The target, a ParB/Sulfiredoxin domain-containing protein from Burkholderiaceae: MYFYMKFAAGNETFGDEWYRFEAMEDLPPCLKHDYPTRDIEFRVPPICRDFQLVTIDLQSALDTMPPSERLHLNPARWSRVRRDLSEGWCYTPYMGVEQGKATLTDGRHRIVAMMKFLQLEHATFSVPPKHVETVRAQLKTR

The starting design, a 69-residue minibinder: MTEEELRELLRNGSDGEVFRAAGRAVRRYNLGNPADRASYDTIKRLLMEHYGEQLDDADSAIRYALIMV

Modelled complex:
Amino acid sequence: MYFYMKFAAGNETFGDEWYRFEAMEDLPPCLKHDYPTRDIEFRVPPICRDFQLVTIDLQSALDTMPPSERLHLNPARWSRVRRDLSEGWCYTPYMGVEQGKATLTDGRHRIVAMMKFLQLEHATFSVPPKHVETVRAQLKTR
Amino acid sequence: MTEEELRELLRNGSDGEVFRAAGRAVRRYNLGNPADRASYDTIKRLLMEHYGEQLDDADSAIRYALIMV
Repeated sequence: MYFYMKFAAGNETFGDEWYRFEAMEDLPPCLKHDYPTRDIEFRVPPICRDFQLVTIDLQSALDTMPPSERLHLNPARWSRVRRDLSEGWCYTPYMGVEQGKATLTDGRHRIVAMMKFLQLEHATFSVPPKHVETVRAQLKTR
Repeated sequence: MTEEELRELLRNGSDGEVFRAAGRAVRRYNLGNPADRASYDTIKRLLMEHYGEQLDDADSAIRYALIMV
């Protein structure tokens, strides 16, 4: 109950505490008026400017994480992603390759929020050029 | 790498320079050593202070830094 309210409040000032949810339905519900469009703008984070863009199935991307980590979330990060999505945009998540396996490097909150709030099936990811071939081979890409 | 060194690099270096320097430092650390662990934690904190709008997770900043080396 208490940490559910931290996720619902939209307050980015909560600390570095992380919480583990069992399922997507345990997260705060989508508020219809918060997300005026599902056709969001993907922006490339400056640290990813030299990467290539790959469209990846969101569930496929999330499944690259260990099951216990997929819904291990931080309220401040969640609130920031909610804000960005409500403004109609999102930074591309970062998909890499670790020990020969496609592995989500960053973007857990963005992926989960896009799935929960916008019911998106796929999104644009930033991928290091050297990893694009492996990512396309191992994940559902377009 | 000291906190002061990283802060100077964050003020004056390119993102590539920051992450390569952080990655080189972190690669050398033994996290069983308390001083190395404290330095590692400082790097994570400073990277998230500076790049946190672009990252969900401080551990992702370190993983990105190690890839850049």

The site on the target combined nonpolar and aromatic residues, including Ile47, Phe51 and Tyr94, with a polar stretch from Thr105 to Arg110 and the nearby Arg77 and Arg80. The binder approached it mainly through its third and fourth helices and the loop between them. All structures here were computed, and every verdict rests on a prediction, not on a measured affinity. Each mutant was built from, and compared with, the working design, meaning the best one so far.

The first mutant combined Asp15 to Thr, Tyr51 to Phe and Glu53 to Arg, and was computed to be unfavorable. Originally Asp15 formed a salt bridge with the target's Arg49, Tyr51 rested on its Ile47, and Glu53 grazed its Arg80 and Arg83. Losing the salt bridge and adding positive charge near arginines could both have hurt, but the mutant could not be placed reliably on the target.

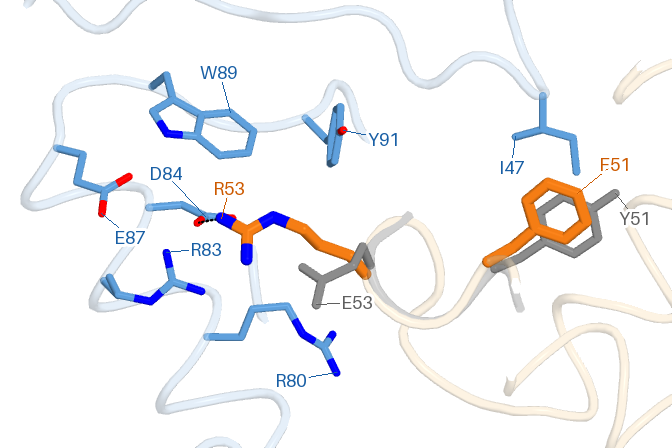
Glu53 to Arg and Tyr51 to Phe near the target's Ile47, Arg80 and Arg83, with old side chains in gray, new ones in orange and target residues in blue. Each close-up shows one of several predicted models, with close polar atoms joined by dashes; the text goes by what most predictions agree on, which may be fewer bonds.

Tyr64 to Phe, in the fourth helix, was predicted to boost binding greatly. The tyrosine had hydrogen-bonded to the backbone of the target's Ile47 while packing against Ile47, Phe51 and Tyr94. Phenylalanine gave up the bond, kept the packing and also reached Cys48 and Thr105. A plain ring probably settled better into this largely nonpolar patch without a hydroxyl to accommodate. This mutant became the working design.

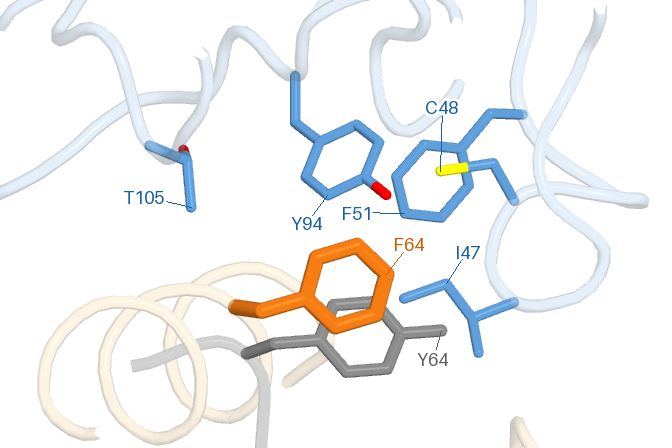
Tyr64 to Phe among the target's Ile47, Cys48, Phe51, Tyr94 and Thr105.

Together, Gln54 to Asn, Ser60 to Ala and Ile67 to Leu were computed to be strongly unfavorable. The original residues had engaged, respectively, the target's Pro45 to Ile47, its Asp106, and its Gly96, Thr105 and Pro128. Although each substitution was chemically modest, no dependable complex emerged, and none could be blamed individually.

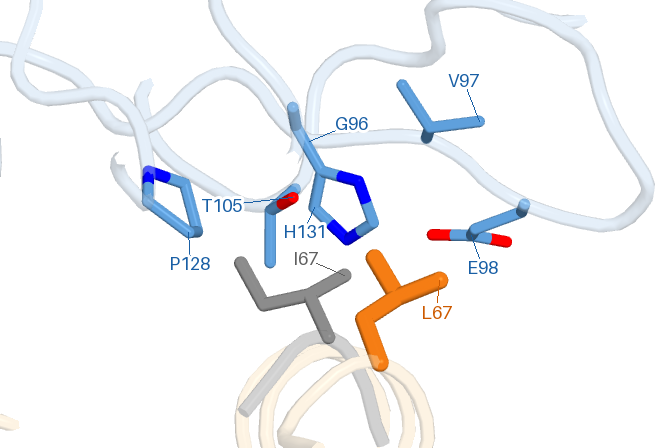
Ile67 to Leu, overlaid on the earlier design's pose, near the target's Gly96, Thr105 and Pro128.

Ile67 to Asn, in the fourth helix, was predicted to diminish binding. Asparagine traded the isoleucine's packing for contact with the target's Tyr94 and hydrogen bonds to His131 and the Val97 backbone, while the binder's Phe64 lost touch with Thr105. In this setting, the polar bonds apparently did not repay the lost packing.

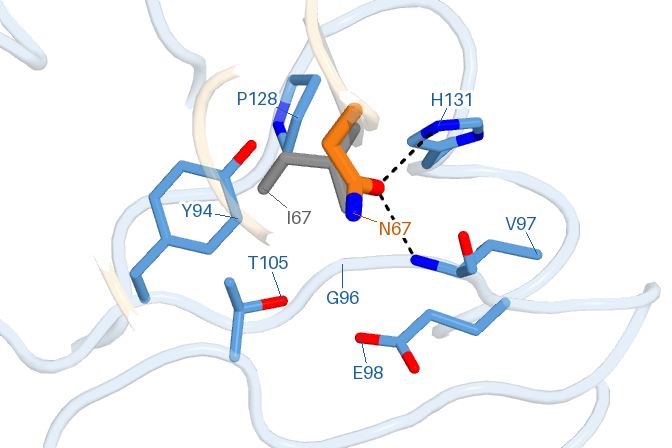
Ile67 to Asn near the target's Tyr94, Gly96, Val97 and His131.

Leu55 to Phe, in the connecting loop, was computed to be favorable. Leucine had packed only against the target's Ile47, whereas the ring also covered Tyr94 and Asp106. The broader contact seemingly outweighed the withdrawal of the binder's Gln54 from the target's Pro45 and Pro46. Phe55 joined Phe64 in the working design.

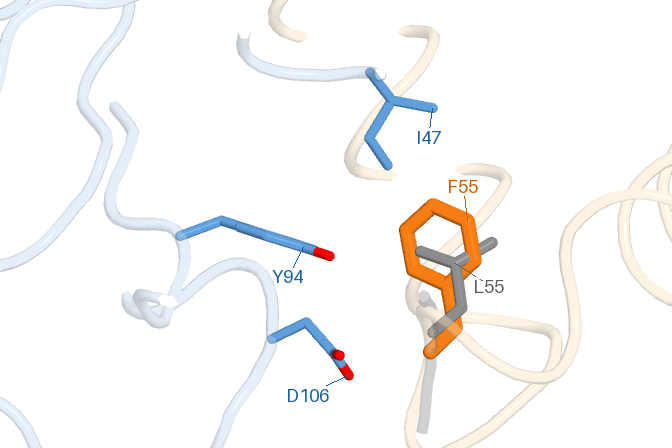
Leu55 to Phe beside the target's Ile47, Tyr94 and Asp106.

In the second helix, Phe19 to His was predicted to diminish binding. Phenylalanine had lain against the target's Ile47, but histidine only brushed it, and the binder's Asp15 lost contact with it too. The smaller, more polar ring was presumably a poorer partner for a hydrocarbon side chain.

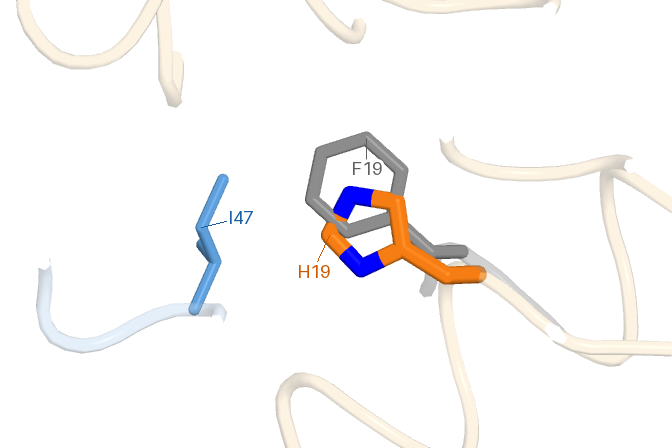
Phe19 to His next to the target's Ile47.

For Phe19 to Tyr, the prediction was a sharp drop in binding. Tyrosine still packed against the target's Ile47, so the contacts did not explain the result. Both replacements added polarity, which this position may have tolerated badly, and Phe19 stayed.

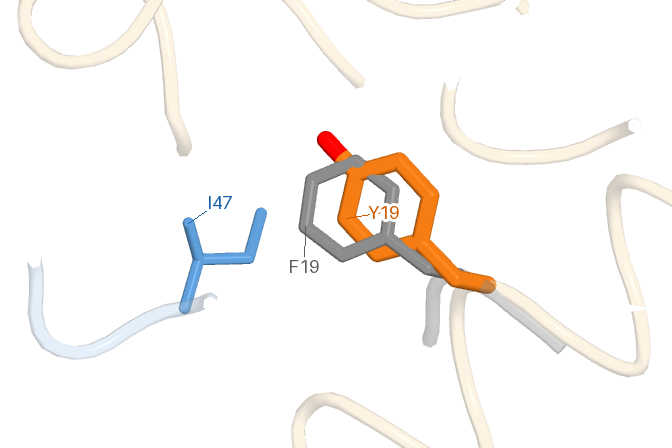
Phe19 to Tyr next to the target's Ile47.

The loop substitution Asp56 to Tyr was computed to be unfavorable. Aspartate had hydrogen-bonded to the target's His109 and the backbone of Arg108 and His109. Tyrosine kept the main-chain bonds to Arg77 and Asp106 but lay against Arg80, Val81, Tyr91 and Arg110, bonding to Asp84. The binder's Phe55, Arg63 and Phe64 each lost a contact, suggesting that the bulky ring disturbed its neighbors.

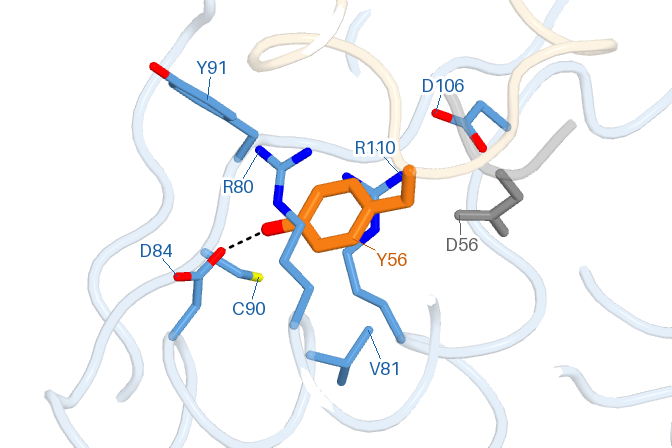
Asp56 to Tyr near the target's Arg80, Val81, Asp84, Tyr91 and Arg110.

Ser60 to Asn, in the fourth helix, left predicted binding essentially unchanged. Both small polar residues hydrogen-bonded to the target's Asp106 and the Thr105 backbone, and asparagine added some packing on Thr105. The working design kept serine.

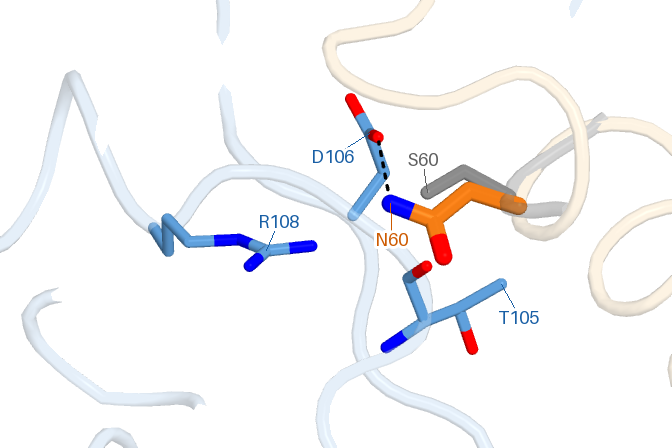
Ser60 to Asn beside the target's Thr105 and Asp106.

A mutant carrying Asp56 to Asn, Arg63 to Asp and Phe64 to Arg was predicted to diminish binding severely. Arg63 had formed a salt bridge with the target's Glu98, which aspartate would be expected to repel, and arginine at 64 brought charge to a position that had faced a nonpolar patch. These explanations remained conjectural, since the modelled placement was uncertain.

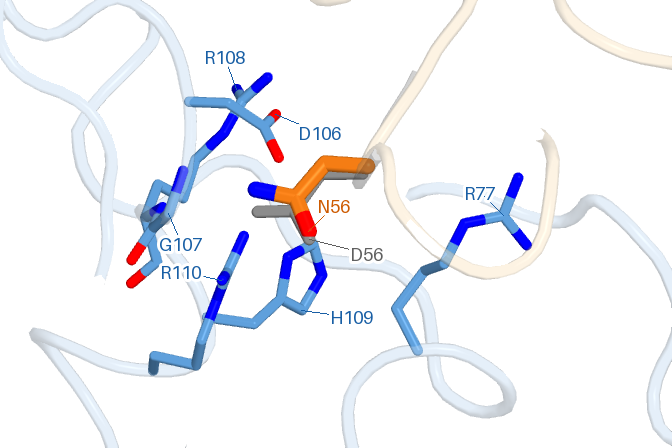
Asp56 to Asn, overlaid on the earlier design's pose, near the target's Arg77, Asp106, Arg108 and His109.

Gly16 to Glu, in the second helix, was computed to be neutral. Glycine had made no consistent contact, and glutamate merely came near the target's like-charged Asp50, apparently at little cost. The substitution was not kept.

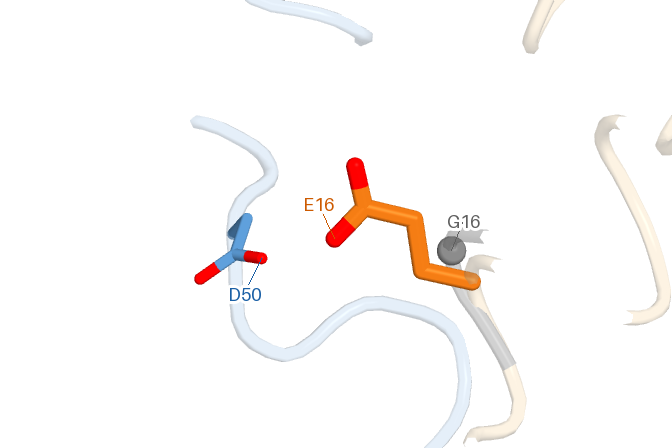
Gly16 to Glu near the target's Asp50.

Ser60 to His was computed to be highly unfavorable. Histidine retained the bond to the target's Thr105 backbone but lost the one to Asp106, and the binder's Asp56, Arg63 and Ile67 each lost a contact. A position that accepted serine and asparagine was probably too confined for a ring.

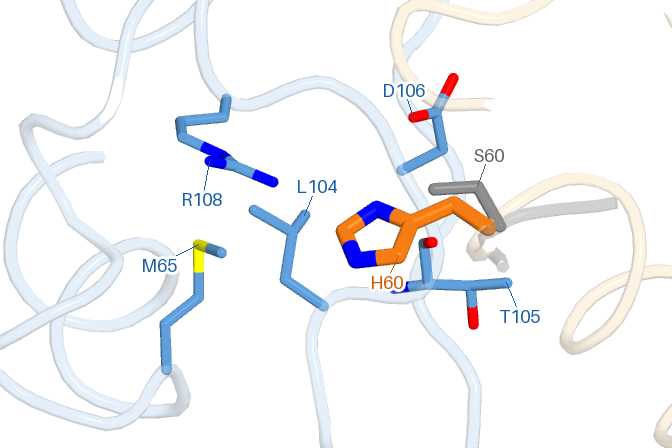
Ser60 to His beside the target's Leu104, Thr105 and Asp106.

Combining Gln54 to Arg, Arg63 to Gln and Phe64 to Trp was predicted to diminish binding greatly. The substitutions put charge where Gln54 had touched the target's Ile47, removed the charge that paired with its Glu98, and enlarged the ring facing its Phe51. With no trustworthy model of the complex, their effects could not be separated.

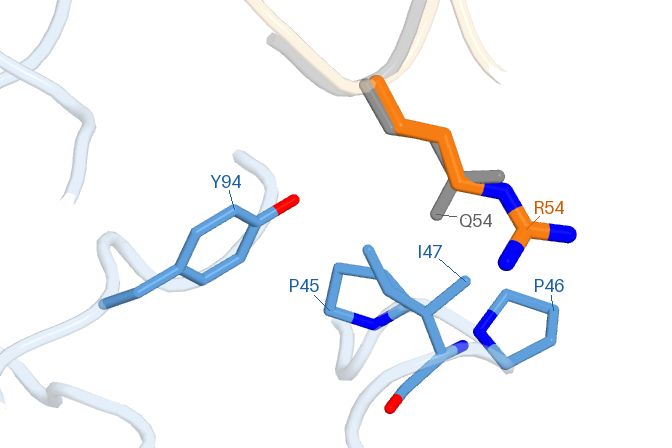
Gln54 to Arg, overlaid on the earlier design's pose, near the target's Pro45, Pro46, Ile47 and Tyr94.

Combining Gln54 to Tyr, Ser60 to Asn and Ile67 to Asn was predicted to boost binding. In the third helix, Tyr54 extended the glutamine's packing on the target's Ile47 to Pro45, Pro46 and Tyr91, as suits an aromatic ring among prolines. Asn60 preserved the serine's hydrogen bonds, and Asn67 kept contact with Gly96 while bonding to His131 and the Val97 backbone. Alone, Asn60 had been neutral and Asn67 unfavorable, although the latter was tried before Phe55 was present. Tyr54 was thus a plausible contributor, but it was never tested separately. All three entered the working design.

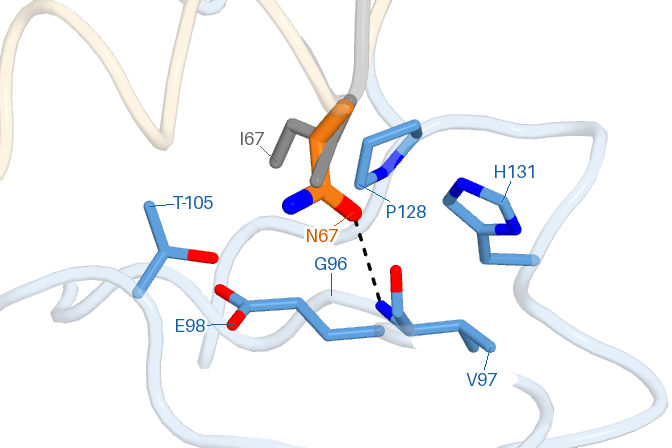
Ile67 to Asn near the target's Gly96, Val97 and His131.

The mutant with Phe55 to Val, Asn60 to Ser and Phe64 to His was computed to be strongly unfavorable. Valine made only glancing contacts where the ring had covered the target's Ile47, Tyr94 and Asp106, and serine lost touch with Thr105. Histidine bonded to the Ile47 backbone but no longer packed against Cys48, Phe51 or Thr105. Reduced nonpolar packing was a likely cause, though no single substitution was isolated.

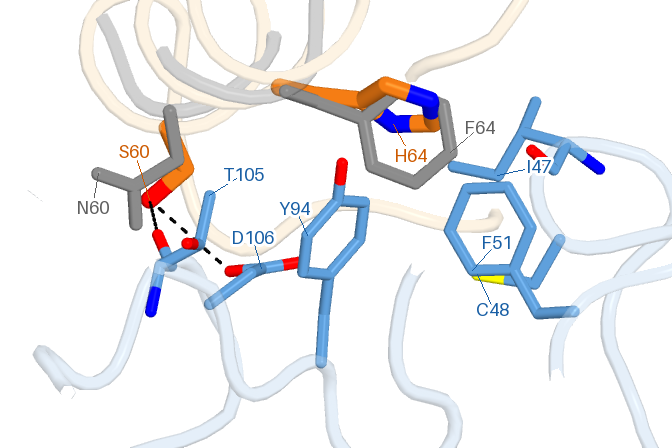
Phe64 to His and Asn60 to Ser near the target's Ile47, Phe51, Tyr94, Thr105 and Asp106.

Asp56 to Ala made no appreciable difference to predicted binding. Alanine surrendered salt bridges with the target's Arg80 and Arg110 and the bonds to Arg108 and His109, yet kept the main-chain bonds to Arg77 and Asp106. Relief of repulsion from Asp106 may have offset the losses. The working design retained aspartate.

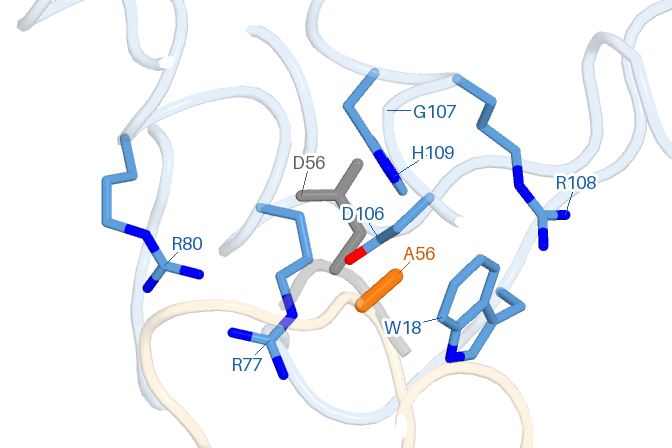
Asp56 to Ala near the target's Arg77, Arg80, Asp106 and His109.

On its own, Phe64 to Trp was predicted to diminish binding markedly. The larger ring still packed against the target's Cys48, Phe51, Tyr94 and Thr105 and reached Pro128, but it left Ile47. The patch appeared to require a particular fit that extra surface could not replace.

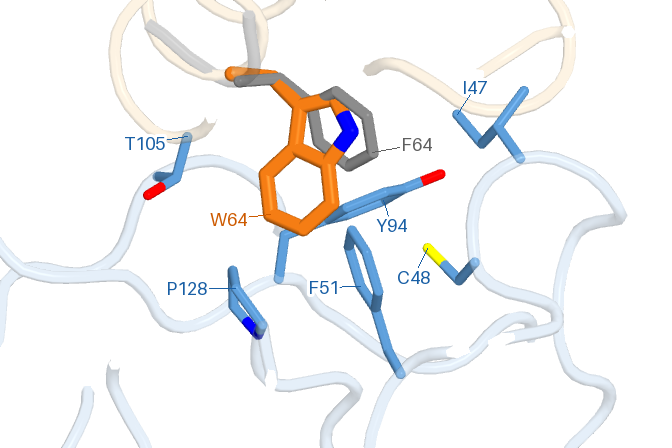
Phe64 to Trp among the target's Ile47, Cys48, Phe51, Tyr94, Thr105 and Pro128.

Asp56 to Leu was computed to be neutral and was not adopted. Leucine exchanged the aspartate's salt bridges for packing on the target's Trp18 and Arg77, again preserving the main-chain bonds to Arg77 and Asp106. As with alanine, the charge seemed dispensable.

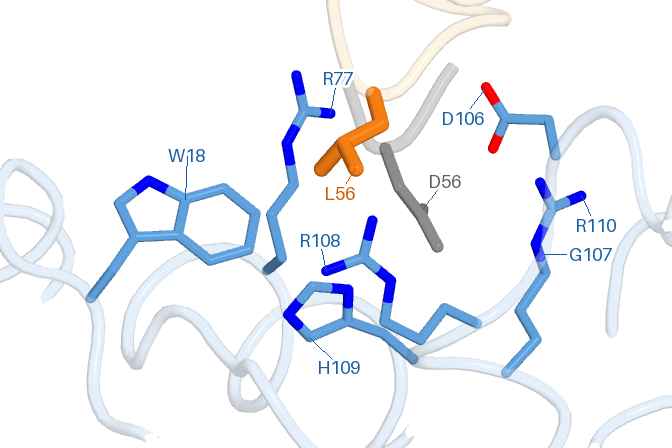
Asp56 to Leu near the target's Trp18, Arg77 and Asp106.

The best design overall carried Gln54 to Tyr, Leu55 to Phe, Ser60 to Asn, Tyr64 to Phe and Ile67 to Asn. It was predicted to bind far better than the starting design, with a confidently modelled interface.

Its sequence was: MTEEELRELLRNGSDGEVFRAAGRAVRRYNLGNPADRASYDTIKRLLMEHYGEYFDDADNAIRFALNMV

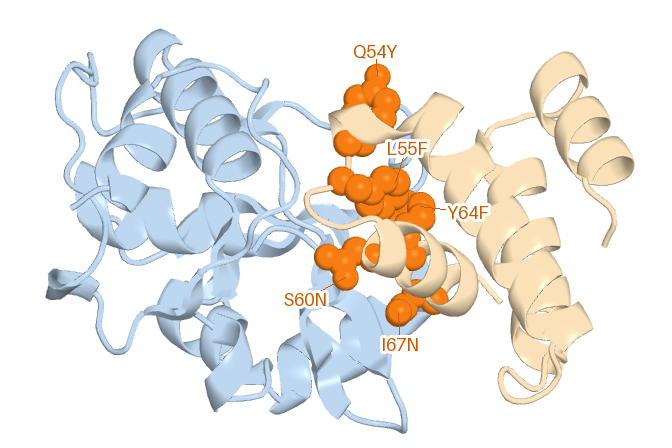
The whole final complex, with the target in pale blue, the binder in pale orange and the side chains that differ from the start as orange spheres.

Above all, the predictions favored nonpolar aromatic packing around the target's Ile47. Binder position 64 did best with phenylalanine, which spanned Ile47, Cys48, Phe51, Tyr94 and Thr105, and much worse with tyrosine or tryptophan. Phenylalanine was also preferred to leucine at 55 and to histidine or tyrosine at 19. Tyrosine at 54 and asparagine at 67 were supported only as part of a combination.

Along the target's polar stretch, the predictions favored a small hydrogen-bonding residue at binder position 60, either serine or asparagine, facing Thr105 and Asp106. Position 56 made main-chain bonds and accepted aspartate, alanine or leucine. Arg63 paired with the target's Glu98 and was worth retaining as a precaution, although it was never changed alone. The features to avoid, by these predictions, were polar groups on the rings at 19 and 64, an oversized ring at 64, and bulky rings at 56 and 60.